Antibody Fv design against a Streptomyces DUF6415 family natural product biosynthesis protein

Target sequence: MEQETGTGSVDSLLGEAFDAGRQHVPHERFVDLDKLLREEIDRLVPMVEQLAGSSSIKYRSREWYACDNALLSADYAKSFRLPDFGPTACALQVAELARRIRELQKVLREVGGVQP

Starting Fv, numbered sequentially along each chain: VH: QVQLVESGGGVVQPGRSLRLSCAASGFTFRDYYMHWVRQAPGKGLEWVALIRRVSSISYYSDSVKGRFTISRDNSKNTLYLQLKSLRPDDTAVYYCVGEEVEEYPMILDHWGQGTLVTVSS VL: DIQMTQSPSSLSASIGDRVTITCRASRHIDSNLNWYQHKPGRAPKLLIYEASTLHAGVPSRFSGSGSGTDFTFTISSLQPEDFATYYCQQTYESNGAFGGGTKVDIK

All structures and binding effects here were computed, and none was measured.

1. With tryptophan in place of both VH Tyr59 and VH Met106, predicted binding was worse than that of the starting baseline. VH Trp59 still packed against target Tyr59 and Trp64 but lost tyrosine's hydrogen bond to the latter. VH Trp106 only grazed target Arg60, where methionine had packed.

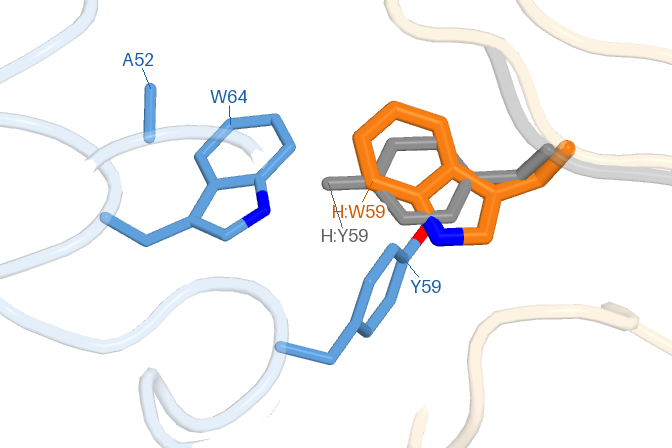
Tryptophan in place of VH Tyr59 near target Tyr59 and Trp64, with the old side chain gray, the new one orange and target residues blue. Dashes in these pictures mark polar contacts in a single prediction; the text follows the consensus of the predictions, so the two can differ.

2. With glycine in place of VH Tyr104, predicted affinity rose, and this became the baseline. The tyrosine had made no stable contact, and glycine only brushed target Tyr65. Neighbouring VH Glu103, however, now packed on target Tyr65 and hydrogen-bonded to Asn69, while VH Pro105 eased off target Arg60. Removing the ring may have let CDR-H3 settle differently.

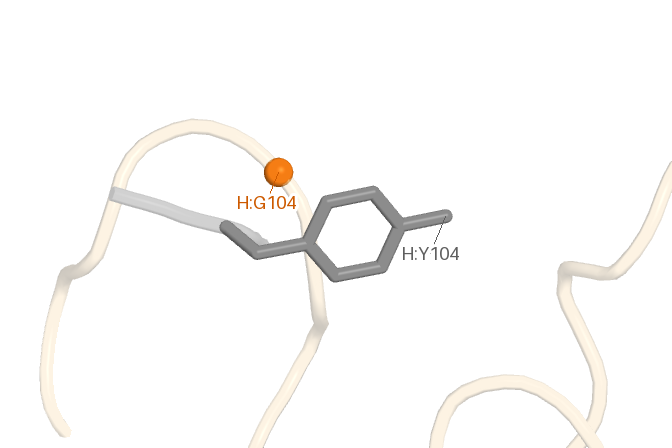
Glycine in place of VH Tyr104, with no target residue near enough to draw.

3. Given tryptophan in place of VH Tyr33 and glutamine in place of VH Arg53, the Fv was predicted to bind far less strongly. Tyrosine had packed against target Arg60, Trp64, Tyr65 and Asp68, hydrogen-bonding to the last. Arginine had formed a salt bridge with target Asp68, hydrogen-bonded to Asn69 and lain against Leu72. The variant could not be placed reliably, leaving its contacts unknown.

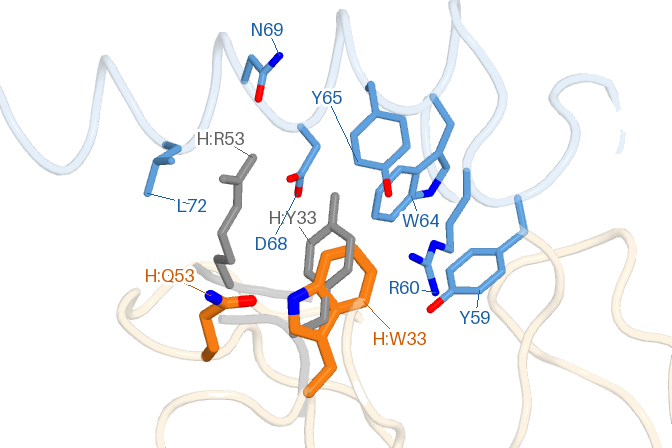
Tryptophan in place of VH Tyr33 and glutamine in place of VH Arg53, near target Trp64, Tyr65 and Asp68.

4. With threonine in place of VH Ser58 and alanine in place of VH Met106, the Fv likely bound tighter in the model, and both were carried forward. Neither residue at VH 58 made lasting contact, and alanine packed on target Arg60 as methionine had. Hydrogen bonds appeared from VH Tyr33, Ser56 and Glu99 to target Trp64, Glu49 and Tyr59 respectively, although some packing was lost. Neither mutation was tested alone.

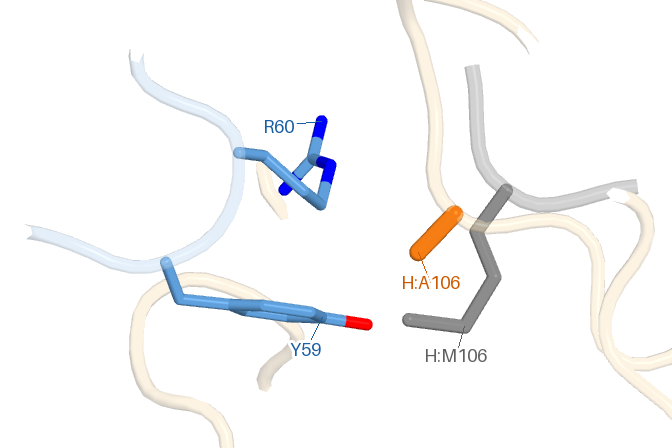
Alanine in place of VH Met106, near target Tyr59 and Arg60.

5. With aspartate in place of VH Ser56 and arginine in place of VH Glu103, predicted binding was worse than the baseline's. Serine's hydrogen bond to target Glu49 gave way to a glancing contact, plausibly because the two acids repelled each other. Arginine lost glutamate's packing on target Tyr65.

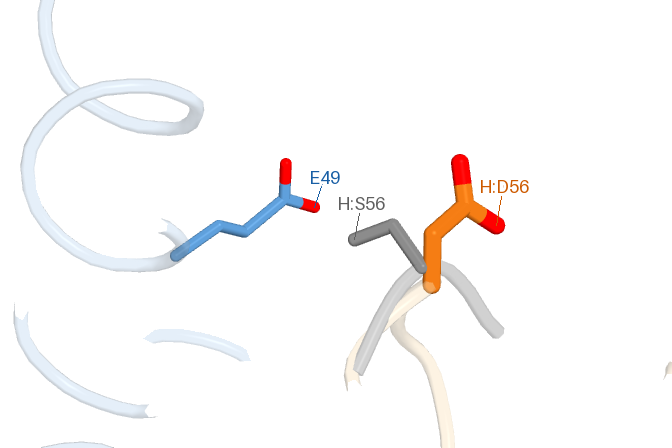
Aspartate in place of VH Ser56, near target Glu49.

6. With threonine in place of VH Val54, aspartate in place of VH Glu103 and tyrosine in place of VH Gly104, predicted affinity sank below the baseline. The more polar threonine loosened valine's packing on target Leu71, and the shorter aspartate scarcely reached target Tyr65. Tyrosine lacked the backbone hydrogen bond that glycine made to target Arg60 in this baseline.

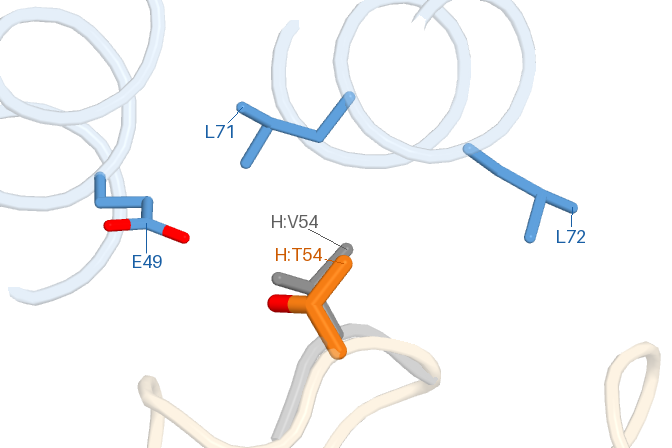
Threonine in place of VH Val54, near target Glu49, Leu71 and Leu72.

7. Given valine in place of VH Arg52, tyrosine in place of VH Ser56 and methionine in place of VH Tyr59, the Fv was expected to bind much less strongly. Valine still packed on target Trp64 but lost arginine's salt bridge to Asp68 and hydrogen bonds to the Ala52 and Trp64 backbone. VH Tyr56 gave up the bond to target Glu49, and VH Met59 the bond to the target Ala52 backbone. The added packing apparently could not replace these polar links.

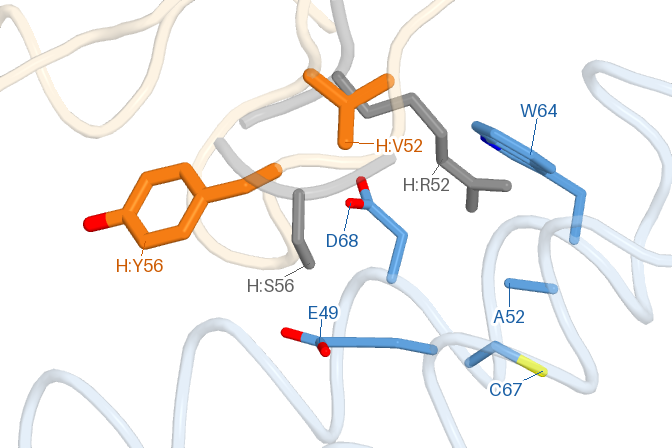
Valine in place of VH Arg52 and tyrosine in place of VH Ser56, near target Glu49, Trp64 and Asp68.

8. With phenylalanine in place of VH Ile57 and tyrosine in place of VH Glu103, the Fv likely bound far more loosely in the model. Phenylalanine rested on target Ala52 and Gly53 instead of Glu49, and VH Arg52 lost its bond to the target Ala52 backbone. Tyrosine kept the packing on target Tyr65 and added packing and a hydrogen bond with Arg62. These contacts do not readily explain so large a drop.

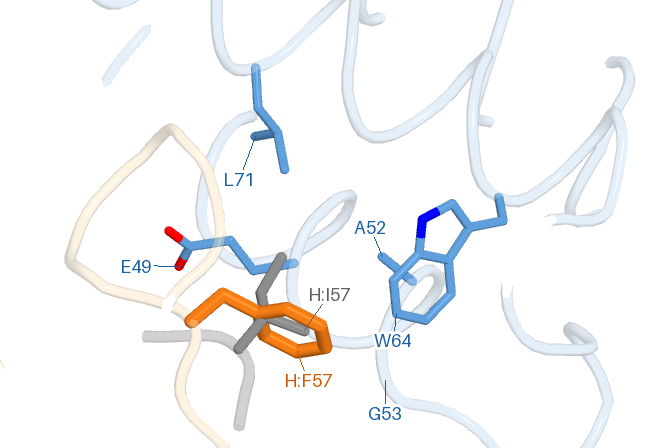
Phenylalanine in place of VH Ile57, near target Glu49, Ala52 and Gly53.

9. With glycine in place of VH Ile57 and alanine in place of both VH Val101 and VL Thr91, predicted binding was far worse than the baseline's. The smaller VH residues only skimmed target Glu49 and Tyr65, where their predecessors had packed. Target Arg60 lost hydrogen bonds to the VL 91 backbone and VL Asn32.

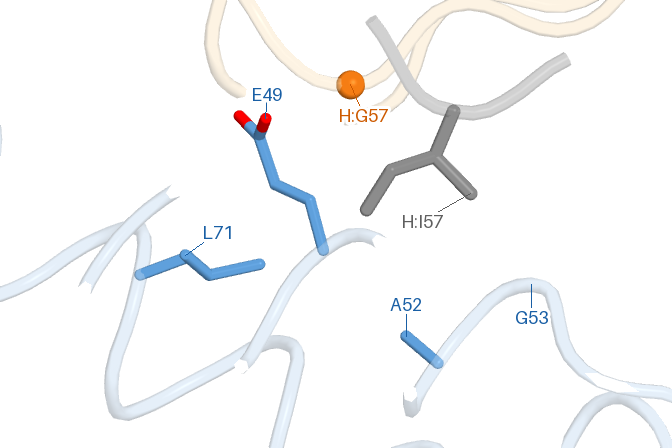
Glycine in place of VH Ile57, near target Glu49 and Ala52.

10. With tyrosine in place of VH Arg52, predicted affinity fell below the baseline. The ring made only faint contact with target Tyr59, Trp64 and Asp68, losing arginine's salt bridge and hydrogen bonds. Target Arg60 traded its VL partners for VH Glu99 and Glu100. Like valine, tyrosine did not bond to target Asp68, which may explain the loss.

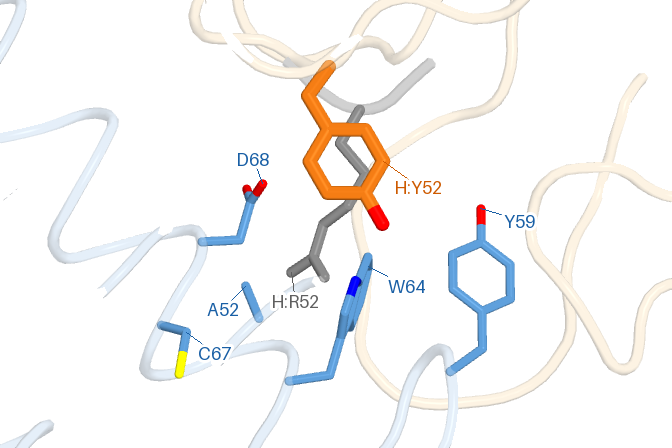
Tyrosine in place of VH Arg52, near target Tyr59, Trp64 and Asp68.

11. Given methionine in place of VH Arg53, tyrosine in place of VH Gly104 and asparagine in place of VL Thr91, the Fv was predicted to bind far less strongly. Methionine packed on target Asp68 and Leu72 but lost the salt bridge to Asp68 and the hydrogen bond to Asn69. Both other positions lost backbone bonds to target Arg60, which paired with VH Glu99 instead.

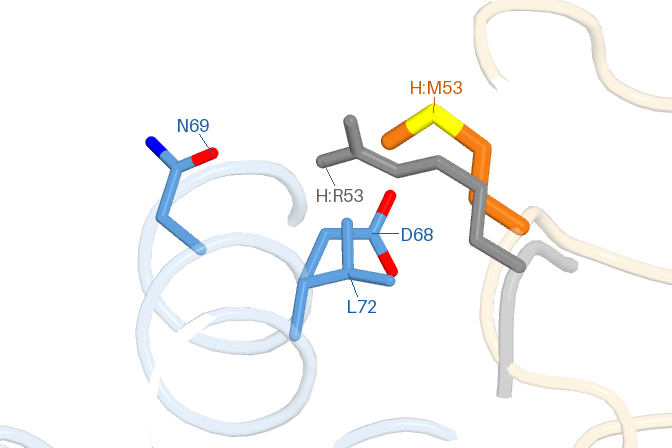
Methionine in place of VH Arg53, near target Asp68, Asn69 and Leu72.

12. With tyrosine in place of VH Ala106, the Fv likely bound much more loosely in the model. The ring packed on target Tyr59 as well as Arg60, but Arg60 lost its hydrogen bonds to VL Asn32 and Thr91. Together with the tryptophan in trial 1, this suggested that large rings here disturb how target Arg60 sits.

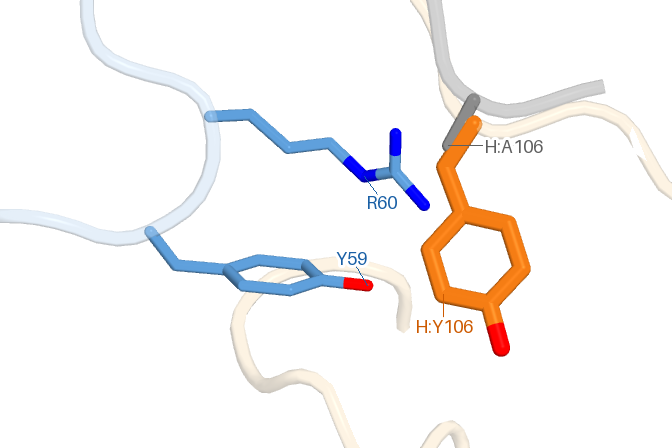
Tyrosine in place of VH Ala106, near target Tyr59 and Arg60.

13. With asparagine in place of VH Arg52, glycine in place of VH Ser55 and alanine in place of VH Pro105, predicted binding was better, and all three entered the baseline. Asparagine gave up arginine's wider network but hydrogen-bonded to target Asp68, so a charge seemed unnecessary. VH 55 still had no steady contact. Alanine's backbone hydrogen-bonded to target Arg60, which proline had only grazed. VH Tyr33 gained packing on target Arg60 but lost its bond to Trp64, and VH Ser56 lost its bond to target Glu49. No mutation could be credited individually.

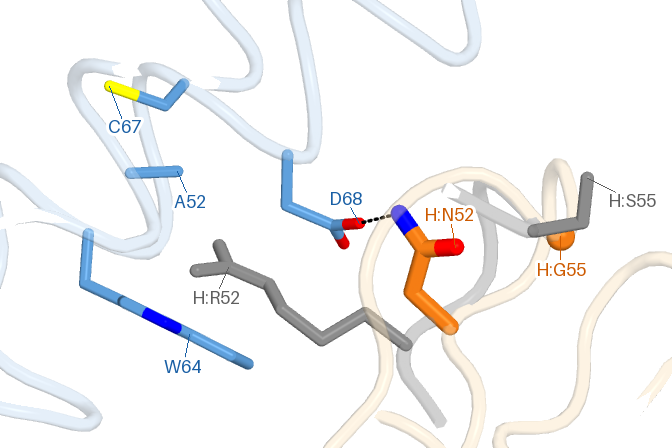
Asparagine in place of VH Arg52 and glycine in place of VH Ser55, near target Trp64 and Asp68.

14. With tryptophan in place of VH Tyr59, this time alone, predicted affinity sank below the baseline. As in trial 1, packing on target Tyr59 and Trp64 survived while this position's hydrogen bond to Trp64 disappeared. VH Tyr33 picked up a bond to that residue, yet the hydroxyl of VH Tyr59 still appeared to matter.

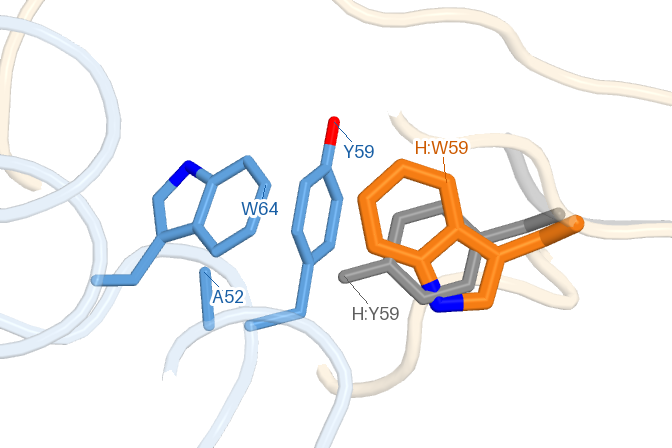
Tryptophan in place of VH Tyr59, near target Ala52, Tyr59 and Trp64.

15. Given histidine in place of VH Tyr33 and aspartate in place of VL Tyr92, the Fv was expected to bind less strongly. Histidine packed on target Trp64 and Tyr65 and hydrogen-bonded to Tyr65, but lost tyrosine's contacts with Arg60 and Asp68. Aspartate exchanged packing on target Lys58 for a salt bridge, which apparently did not compensate.

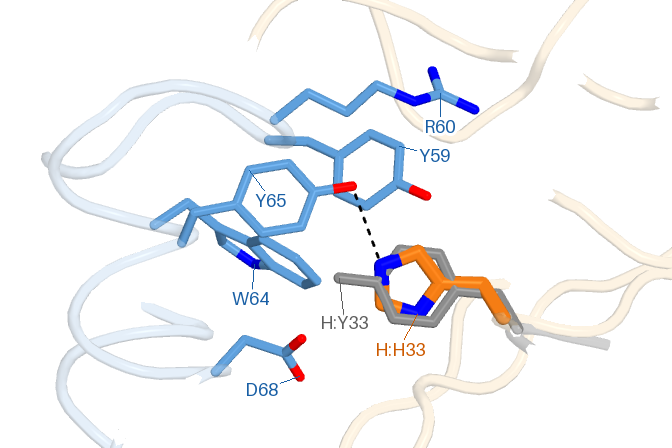
Histidine in place of VH Tyr33, near target Arg60, Trp64, Tyr65 and Asp68.

The best design came from trial 13 and carried VH Asn52, Gly55, Thr58, Gly104, Ala105 and Ala106, with VL unchanged. It was predicted to bind far better than the start, through a confidently modelled interface.

Final sequence: VH: QVQLVESGGGVVQPGRSLRLSCAASGFTFRDYYMHWVRQAPGKGLEWVALINRVGSITYYSDSVKGRFTISRDNSKNTLYLQLKSLRPDDTAVYYCVGEEVEEGAAILDHWGQGTLVTVSS VL: DIQMTQSPSSLSASIGDRVTITCRASRHIDSNLNWYQHKPGRAPKLLIYEASTLHAGVPSRFSGSGSGTDFTFTISSLQPEDFATYYCQQTYESNGAFGGGTKVDIK

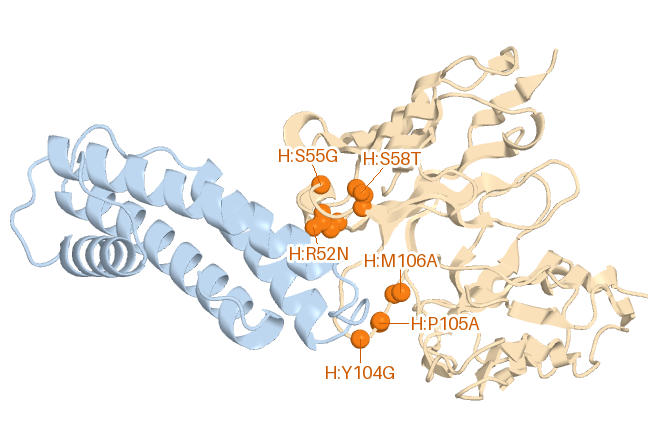
The final complex, with the target pale blue, the Fv pale orange and side chains that differ from the start as orange spheres.

The predictions favored surrounding Asp68, on the target's helix, with hydrogen-bond donors: tyrosine at VH 33, asparagine at VH 52 and arginine at VH 53. Arg60, on the target's loop, was best met by VH Glu99 and the backbone of a CDR-H3 with small residues at VH 104 to 106. Tyrosine at VH 59 both packed on and hydrogen-bonded to target Trp64. VH Val54 and Ile57 supplied nonpolar cover for target Leu72 and Leu71, VH Glu103 lay against target Tyr65, and VL Tyr92 against target Lys58.

The predictions disfavored large rings at VH 52, 104 and 106, and tryptophan at VH 59. Replacing VH Tyr33, Arg53, Ile57 or Glu103, or placing an acid opposite target Glu49, also accompanied weaker predicted binding, though only in combined mutations, so those lessons are less certain.